# A nanobody at the strand edge of a lipocalin-like protein

A phenylalanine sits on a strand of the target, a lipocalin-like domain-containing protein from Bacteroidota, with aliphatic side chains and accessible backbone nearby. The binder facing it is a nanobody. All structures and binding effects here are predicted by computation; none is measured in a laboratory.

Target sequence: MKTVFKLSLLILAISLTSCSKDRDNDTSGSQNLTGLAAFLNGEFNVTRTDYNGSLTTVIATIPLNGTGTGTQGFYNFNANAKTVSYSVQTTMQASVLGQNIDFPVNVGGNGTIQYVSDTRFTISDPNNGTTTYDVSNQSSTGLRATTRFETDTLGGTVDLLLDVYLEKK

Starting nanobody: QVQLVEYGGGSVQAGGYLRLSCVASGSTISNYFMGWYRQAPGKERELVASIYKDVLINYADSVKGRFTISRDNAKNTVYLQMNSLKPEDTAVYYCAAARFVSRSFAYWGQGTQVTVSS

Predicted starting complex, target first:
């Protein structure tokens, strides 16, 4: 069995300067930062994770719901270049046959950003593929970004929502 | 990064046994799903067995009762004990490691040949 093929996400940063605002194409020529792009710029800390979902194996469906432990990480956004460097470390836990089992998560990389709306952005990373984040609970200094992990692992299928809480450094 | 090397392949008569080892380096295997896959000529690679934290253990139906997966964290090694071997078990056997929620490629060994003759 082959695991998920990594999507090679080569995003060509095509800079077009123009007097008119050019929306709905991949040549974002405007340097005006508004909405989510204005907010998600600079360095952010990962302060908390919440997870809700399951791991389904041949022998059981194991609920995965809780707040991650040992959580740390960062998202360093450059909204003008539409790039991001990021790292998330967190440990999920579930009870399996009366035992508390740790499921460590360590994801990160360098990617490109698409600001889809004021409440949605994506990160495309050659090693991790494209991840869609839905934004909620935005304050002047932070927000909650929710993504869905739906992937196969050896011996099972993971399907969960991960809430990543980001705060400006 | 995890590197995996398989050992213990060879030729054996039907009804015999072999023990495969997968030695990992670069990281400890304690937080990885570890698995054995096999690929016979002209066939797709198939999962044989997998293990996580000694509580999530899975076997292909074709090997249940005959094969046992285990691990030794002190040696950073995963084993496949293969008993009551049949000619249809002939394949290249691969060790694999995957993290829980990584979208990265699984790490794969180079494989070891197992040949079971009648």
């Amino acid at each position: 069995m082959k695991t998920v093929f990594k999507l090679s996400l080569l995003i060509l940063a095509i800079s077009l300067t123009s007097c008119s605002k050019d929306r709905d194409n991949d040549t974002s020529g405007s340097q005006n930062l508004t909405g989510l792009a204005a907010f998600l710029n600079g360095e952010f800390n990962v302060t908390r994770t919440d997870y809700n979902g399951s791991l389904t194996t041949v022998i059981a469906t194991i609920p995965l719901n809780g707040t991650g432990t040992g959580t740390q990480g960062f998202y360093n956004f450059n909204a003008n270049a539409k790039t991001v460097s990021y790292s998330v470390q967190t440990t999920m836990q579930a009870s399996v046959l009366g035992q508390n089992i740790d499921f460590p998560v360590n994801v990160g990389g360098n990617g490109t950003i698409q600001y889809v709306s004021d409440t949605r952005f994506t990160i495309s990373d050659p090693n991790n593929g494209t991840t869609t984040y839905d934004v909620s609970n935005q304050s002047s200094t932070g927000l909650r970004a929710t993504t869905r992990f739906e992937t196969d692992t050896l011996g099972g299928t993971v399907d969960l929502l991960l809430d990543v809480y980001l705060e400006k450094k | 990064q995890v590197q995996l090397v398989e050992y213990g392949g060879g030729s054996v008569q039907a009804g015999g046994y072999l023990r495969l080892s997968c030695v990992a380096s670069g990281s400890t295997i304690s937080n990885y799903f570890m698995g054995w896959y096999r690929q016979a000529p002209g066939k797709e690679r198939e999962l044989v067995a997998s293990i996580y934290k000694d509580v999530l253990i899975n076997y292909a139906d074709s090997v249940k009762g005959r094969f046992t997966i285990s691990r030794d964290n002190a040696k950073n090694t995963v084993y496949l004990q293969m008993n009551s071997l049949k000619p249809e078990d002939t394949a290249v056997y691969y060790c694999a490691a995957a993290r829980f929620v990584s979208r990265s490629f699984a790490y794969w060994g180079q494989g070891t040949q197992v040949t079971v003759s009648s």

Numbering runs sequentially along each chain, without an antibody scheme. Every substitution is in the binder, and each candidate is compared with the parent, the best design so far.

## CDR2 and CDR3 around the target's Phe103

The first candidate has leucine in place of Tyr52 and methionine in place of Ile57, both in CDR2. Tyr52 lies against the target's Phe103 and hydrogen-bonds to its Asp102 backbone, while Ile57 grazes its Ile59. Predicted association is strongly disfavored relative to the parent. No reliable pose emerges. Leucine lacks tyrosine's ring and hydroxyl, a plausible cause, though the paired substitutions share the blame.

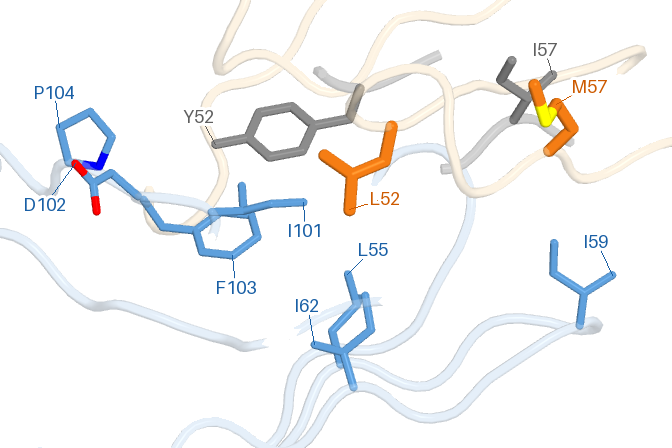
Leucine in place of Tyr52 and methionine in place of Ile57, with old side chains gray, new ones orange and target residues, including Asp102 and Phe103, blue. These views use one predicted model apiece and draw its polar contacts as dashes; a bond that most other predictions lack is treated as absent in the text.

In CDR3, valine goes in place of Arg99, which only brushes the target's Asn106. Predicted binding drops, and the complex cannot be placed with confidence. So faint a contact does not explain the loss.

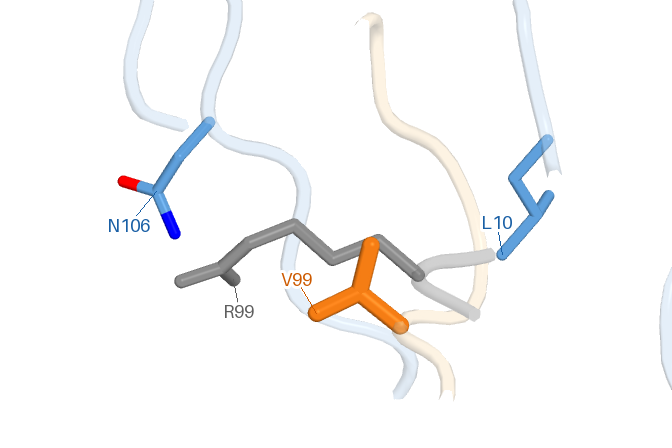
Valine in place of Arg99, with the target's Leu10 and Asn106.

Leucine in place of Ile57 alters only the branching of a side chain that skims the target's Ile59. The computed effect is about neutral, and the parent stays. Leucine makes the same glancing contact, so its shape probably matters little.

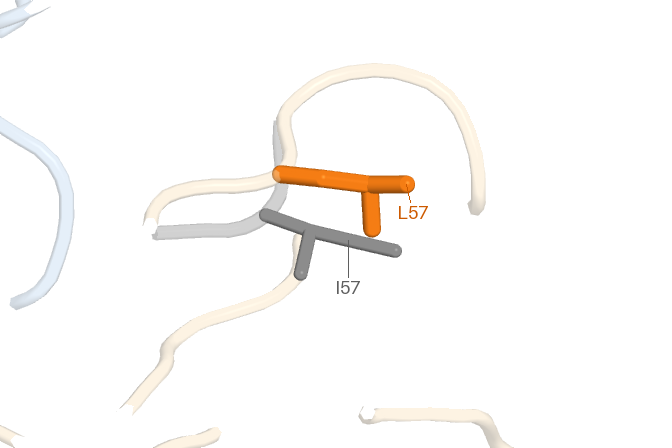
Leucine in place of Ile57, with no target residue near enough to be drawn.

Another candidate combines asparagine in place of Arg99, at the fringe of the target's Asn106, with serine in place of Val101, which rests on the target's Val105. Predicted affinity is severely compromised. The pose is uncertain; lost nonpolar surface at 101 may contribute, but removing Arg99 was already costly.

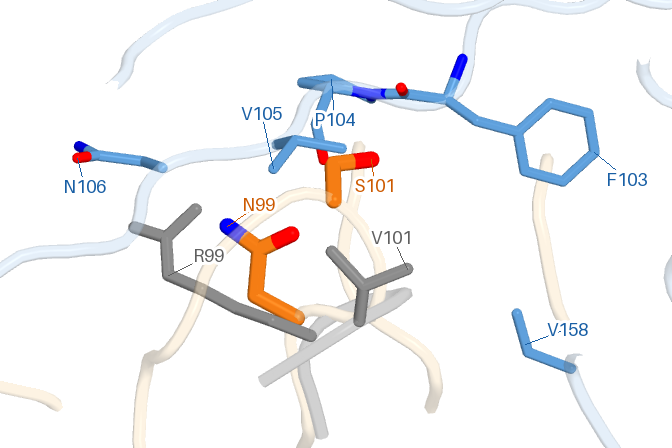
Serine in place of Val101 and asparagine in place of Arg99, overlaid on the parent's pose by the target's Val105 and Asn106.

Lysine in place of Tyr52 changes only the residue that meets the target's Phe103 and Asp102 backbone. The prediction, in short, is much worse. No dependable complex forms in the model. Like leucine, lysine presumably cannot reproduce a flat ring with a precisely held hydroxyl.

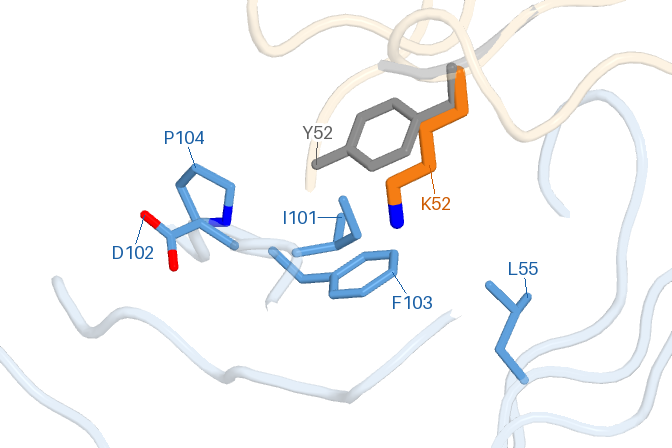
Lysine in place of Tyr52, overlaid on the parent's pose by the target's Ile101, Asp102 and Phe103.

Isoleucine in place of Ala98 enlarges a CDR3 residue that touches the target's Leu154. The modelled association is heavily disfavored. The binder finds no clear position, perhaps because there is room for a methyl group and little more.

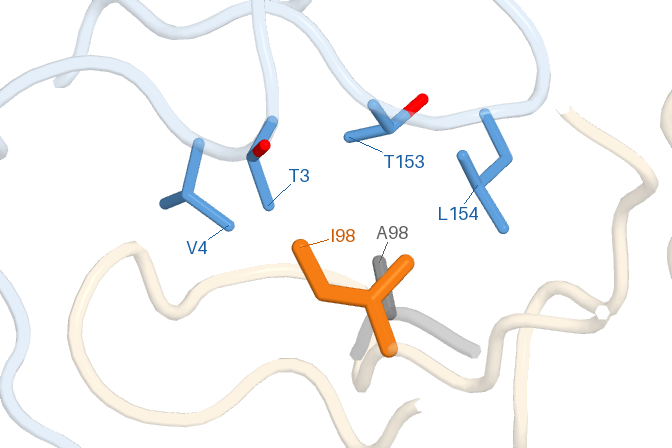
Isoleucine in place of Ala98, with the target's Thr153 and Leu154.

## CDR3 between the target's strand and loops

The next candidate carries isoleucine in place of Leu56 and tyrosine in place of Phe100. Leu56 contacts the target's Ile62, Val96 and Phe103, while Phe100 nestles among its Leu55, Leu64, Phe103, Val158 and Leu160. Predicted binding rises sharply, and this becomes the parent.

The pose shifts. Ile56 meets the target's Leu55 and Phe103, and Tyr100 lies along its Pro104 and Asn106. The binder's Val101 trades the target's Val105 for Phe103 and gains a backbone-to-backbone hydrogen bond with Pro104. A hydroxyl is costly to bury among nonpolar groups, so tyrosine may favor this new seating, although the candidate does not separate the substitutions.

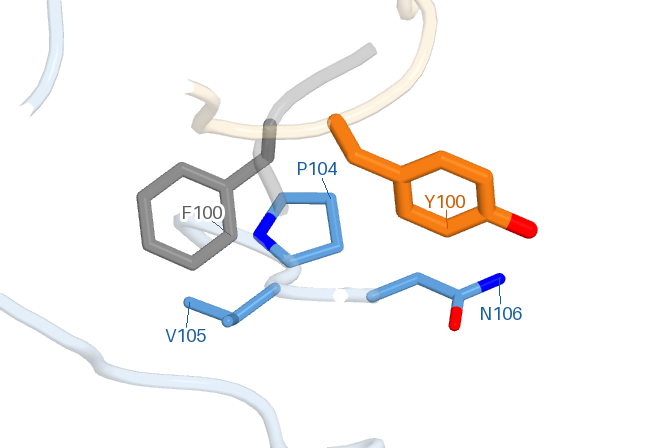
Tyrosine in place of Phe100, with the old binder overlaid on the new pose beside the target's Pro104, Val105 and Asn106.

Leucine in place of Val101 lengthens a residue that now touches the target's Phe103, Phe149, Thr151 and Leu154, besides bonding to its Pro104 backbone. The computed effect is unfavorable. Leucine keeps that bond and Phe103, but exchanges the other partners for the target's Val105, Thr153 and Val158. Compact valine seems to fit this niche better.

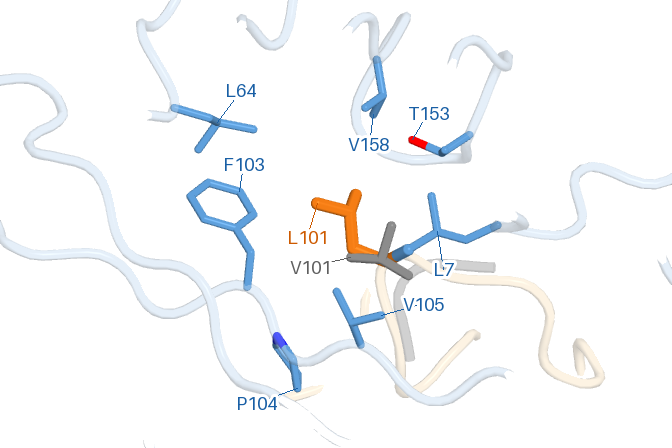
Leucine in place of Val101, with the target's Phe103, Pro104, Val105, Thr153 and Val158.

Arginine in place of Ser104 changes a CDR3 residue in marginal contact with the target's Asp152 and Thr153. Predicted affinity is improved, and arginine joins Ile56 and Tyr100 in the parent. It merely grazes the target's Asn127 and Thr153, so direct contacts do not explain the gain. Longer-range attraction to the acidic Asp152 is one possibility.

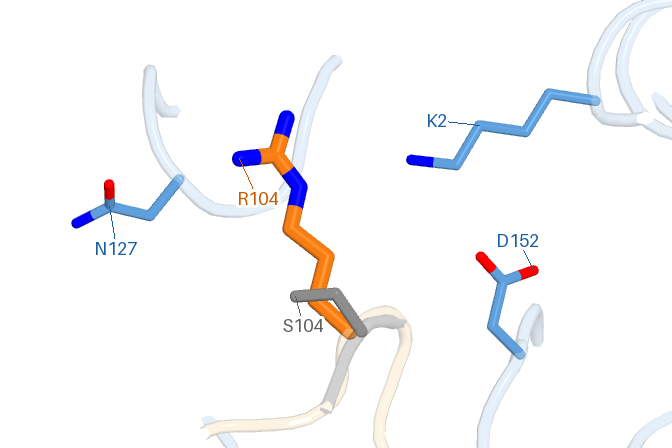
Arginine in place of Ser104, with the target's Lys2, Asn127 and Asp152.

## The flanks of the target's Leu154 loop

Glycine in place of Asn58, in CDR2, comes with tyrosine in place of Phe105, in CDR3. Asn58 hydrogen-bonds to the backbone of the target's Thr56 and Leu154 and touches its Gly155; Phe105 leans on its Thr153. The predicted verdict is far worse. The pose is unresolved. Losing the asparagine amide could be responsible, leaving the effect of Tyr105 unknown.

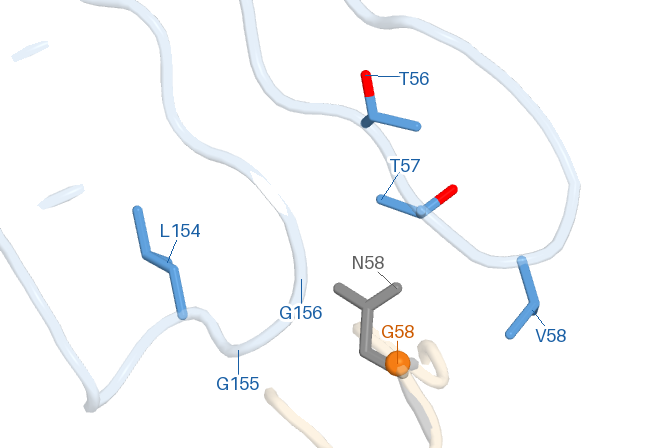
Glycine in place of Asn58, overlaid on the parent's pose by the target's Thr56, Leu154 and Gly155.

Glycine in place of Asn58 is then paired with leucine in place of Val101, altering both the link to the target's Thr56 and Leu154 and the contact with its Phe103 and Phe149. Predicted association falls far below the parent's. In a shifted pose, Gly58 only skirts the target's Val58 and Gly155, while Leu101 touches its Phe103 and Thr153 and keeps the Pro104 bond. The binder's Ser50 picks up a hydrogen bond to the target's Leu154 backbone, apparently without making up for the losses.

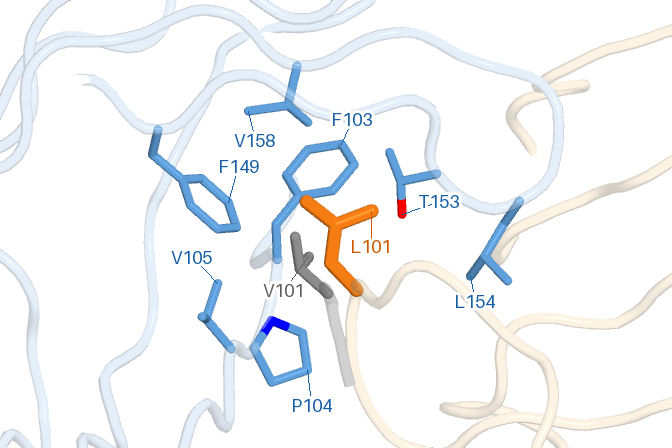
Leucine in place of Val101, with the target's Phe103, Pro104, Phe149 and Thr153.

## Along the target's Asp102 to Asn106 strand

Phenylalanine in place of Tyr100 removes just the hydroxyl from the ring beside the target's Pro104 and Asn106. Predicted binding drops steeply. The pose moves, the ring enters among the target's Leu64, Met92, Phe103, Val105 and Val158, and the binder's Val101 leaves Phe103 for Val105. This isolates tyrosine's contribution. Its value probably lies in the arrangement it favors for the whole loop, which outweighs deeper burial of one ring.

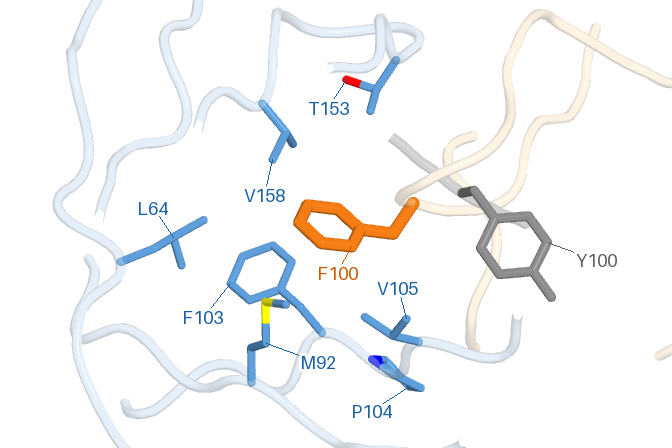
Phenylalanine in place of Tyr100, with the old binder overlaid on the new pose among the target's Leu64, Met92, Phe103 and Val105.

Glycine in place of Asn58 next accompanies phenylalanine in place of Tyr100, changing the partners of the target's Thr56 and Leu154 backbone and of its Pro104 and Asn106. The computed effect is strongly unfavorable. No trustworthy pose results, and the missing hydroxyl alone could account for a large decline.

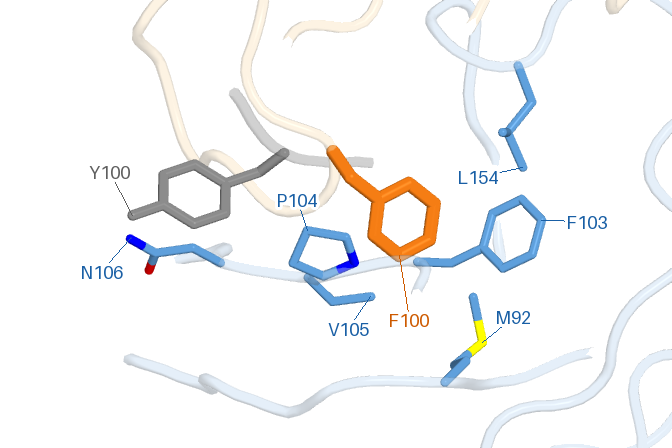
Phenylalanine in place of Tyr100, overlaid on the parent's pose by the target's Phe103, Pro104 and Asn106.

Leucine in place of Tyr52 and methionine in place of Ile57 return on the current parent. Tyr52 here touches the target's Ile101 and Phe103 and bonds to its Asp102 backbone; Ile57 contacts its Val58 and pairs with it backbone to backbone. Predicted affinity is again badly compromised, with no settled pose. Methionine could in principle keep the backbone pairing, which makes the lost tyrosine the likelier cause.

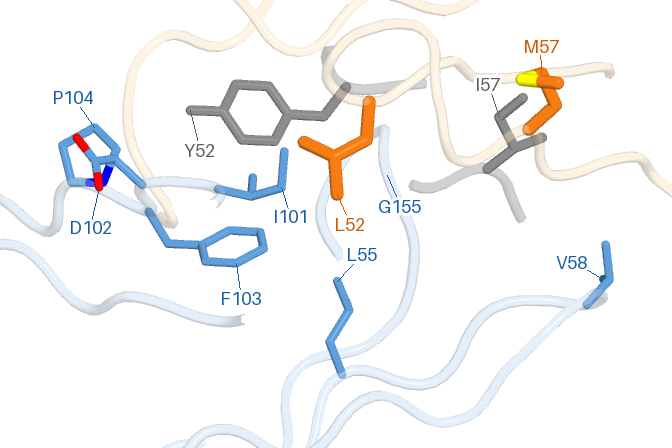
Leucine in place of Tyr52 and methionine in place of Ile57, with the target's Val58, Ile101, Asp102 and Phe103.

Serine in place of Val101 is combined with leucine in place of Arg103. Val101 occupies the niche by the target's Phe103 and Phe149, and the binder's Arg103 hydrogen-bonds to the backbone of the target's Asn128 and Asp152. The forecast is much worse. The model offers no firm placement. Serine may underfill the niche, and leucine has no polar side chain to offer Asn128, but their effects cannot be separated.

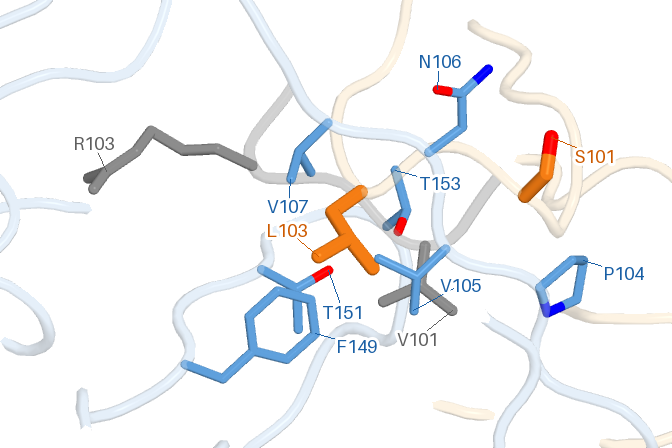
Serine in place of Val101 and leucine in place of Arg103, overlaid on the parent's pose by the target's Pro104, Phe149 and Thr151.

## CDR2 across the target's Leu55 and Thr56

Methionine in place of Tyr52 comes with leucine in place of Ile56. Tyr52 engages the target's Ile101, Asp102 and Phe103, and Ile56 its Leu55, Val96 and Phe103. Predicted association is strongly disfavored, and the pose is indeterminate. Every replacement tried at 52 lacks the ring and hydroxyl, so this result says little about position 56.

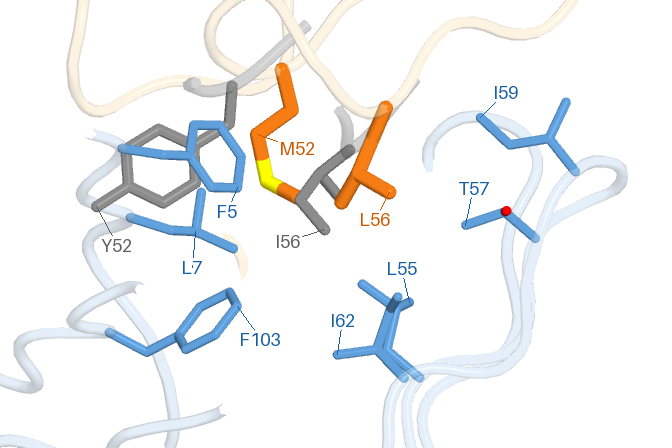
Leucine in place of Ile56 and methionine in place of Tyr52, with the target's Leu55, Ile62 and Phe103.

Glycine in place of Asn58, on its own, removes the side chain that spans the target's Thr56 and Leu154 backbone. Predicted binding plunges, and no convincing pose is found. This substitution thus suffices for a large loss, probably through missing hydrogen bonds and perhaps a looser CDR2 backbone.

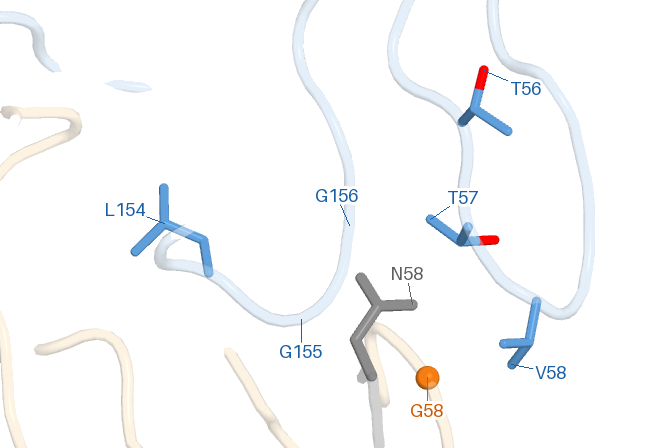
Glycine in place of Asn58, with the target's Thr56, Val58, Leu154 and Gly155.

## The interface as a whole

The best design carries Ile56, Tyr100 and Arg104. It is predicted to bind far better than the starting nanobody, with a confidently modelled interface.

Final nanobody: QVQLVEYGGGSVQAGGYLRLSCVASGSTISNYFMGWYRQAPGKERELVASIYKDVIINYADSVKGRFTISRDNAKNTVYLQMNSLKPEDTAVYYCAAARYVSRRFAYWGQGTQVTVSS

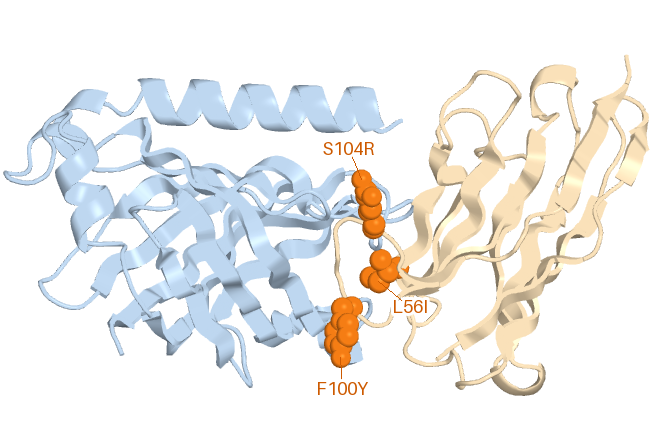
The whole final complex, with the target pale blue, the binder pale orange and side chains that differ from the start as orange spheres.

The predictions favor a binder that surrounds the target's Phe103 with nonpolar surface while hydrogen-bonding to nearby backbone. In CDR2, that means tyrosine at 52 for both tasks and asparagine at 58 to bridge the target's Thr56 and Leu154. Isoleucine at 56 covers the target's Leu55 and Val96, though its separate benefit is untested.

In CDR3, they favor tyrosine at 100 along the target's Pro104 and compact valine at 101. The backbone of binder residues 101 to 103 pairs with the target's Pro104, Asp152 and Thr153. Arginine is preferred at 99 and 104, for reasons the contacts leave open, and is worth retaining at 103, where it is never replaced alone.

The substitutions to avoid, on these predictions, are nonaromatic residues at 52, glycine at 58, extra bulk at 98 or 101, and phenylalanine at 100, however well its ring appears buried.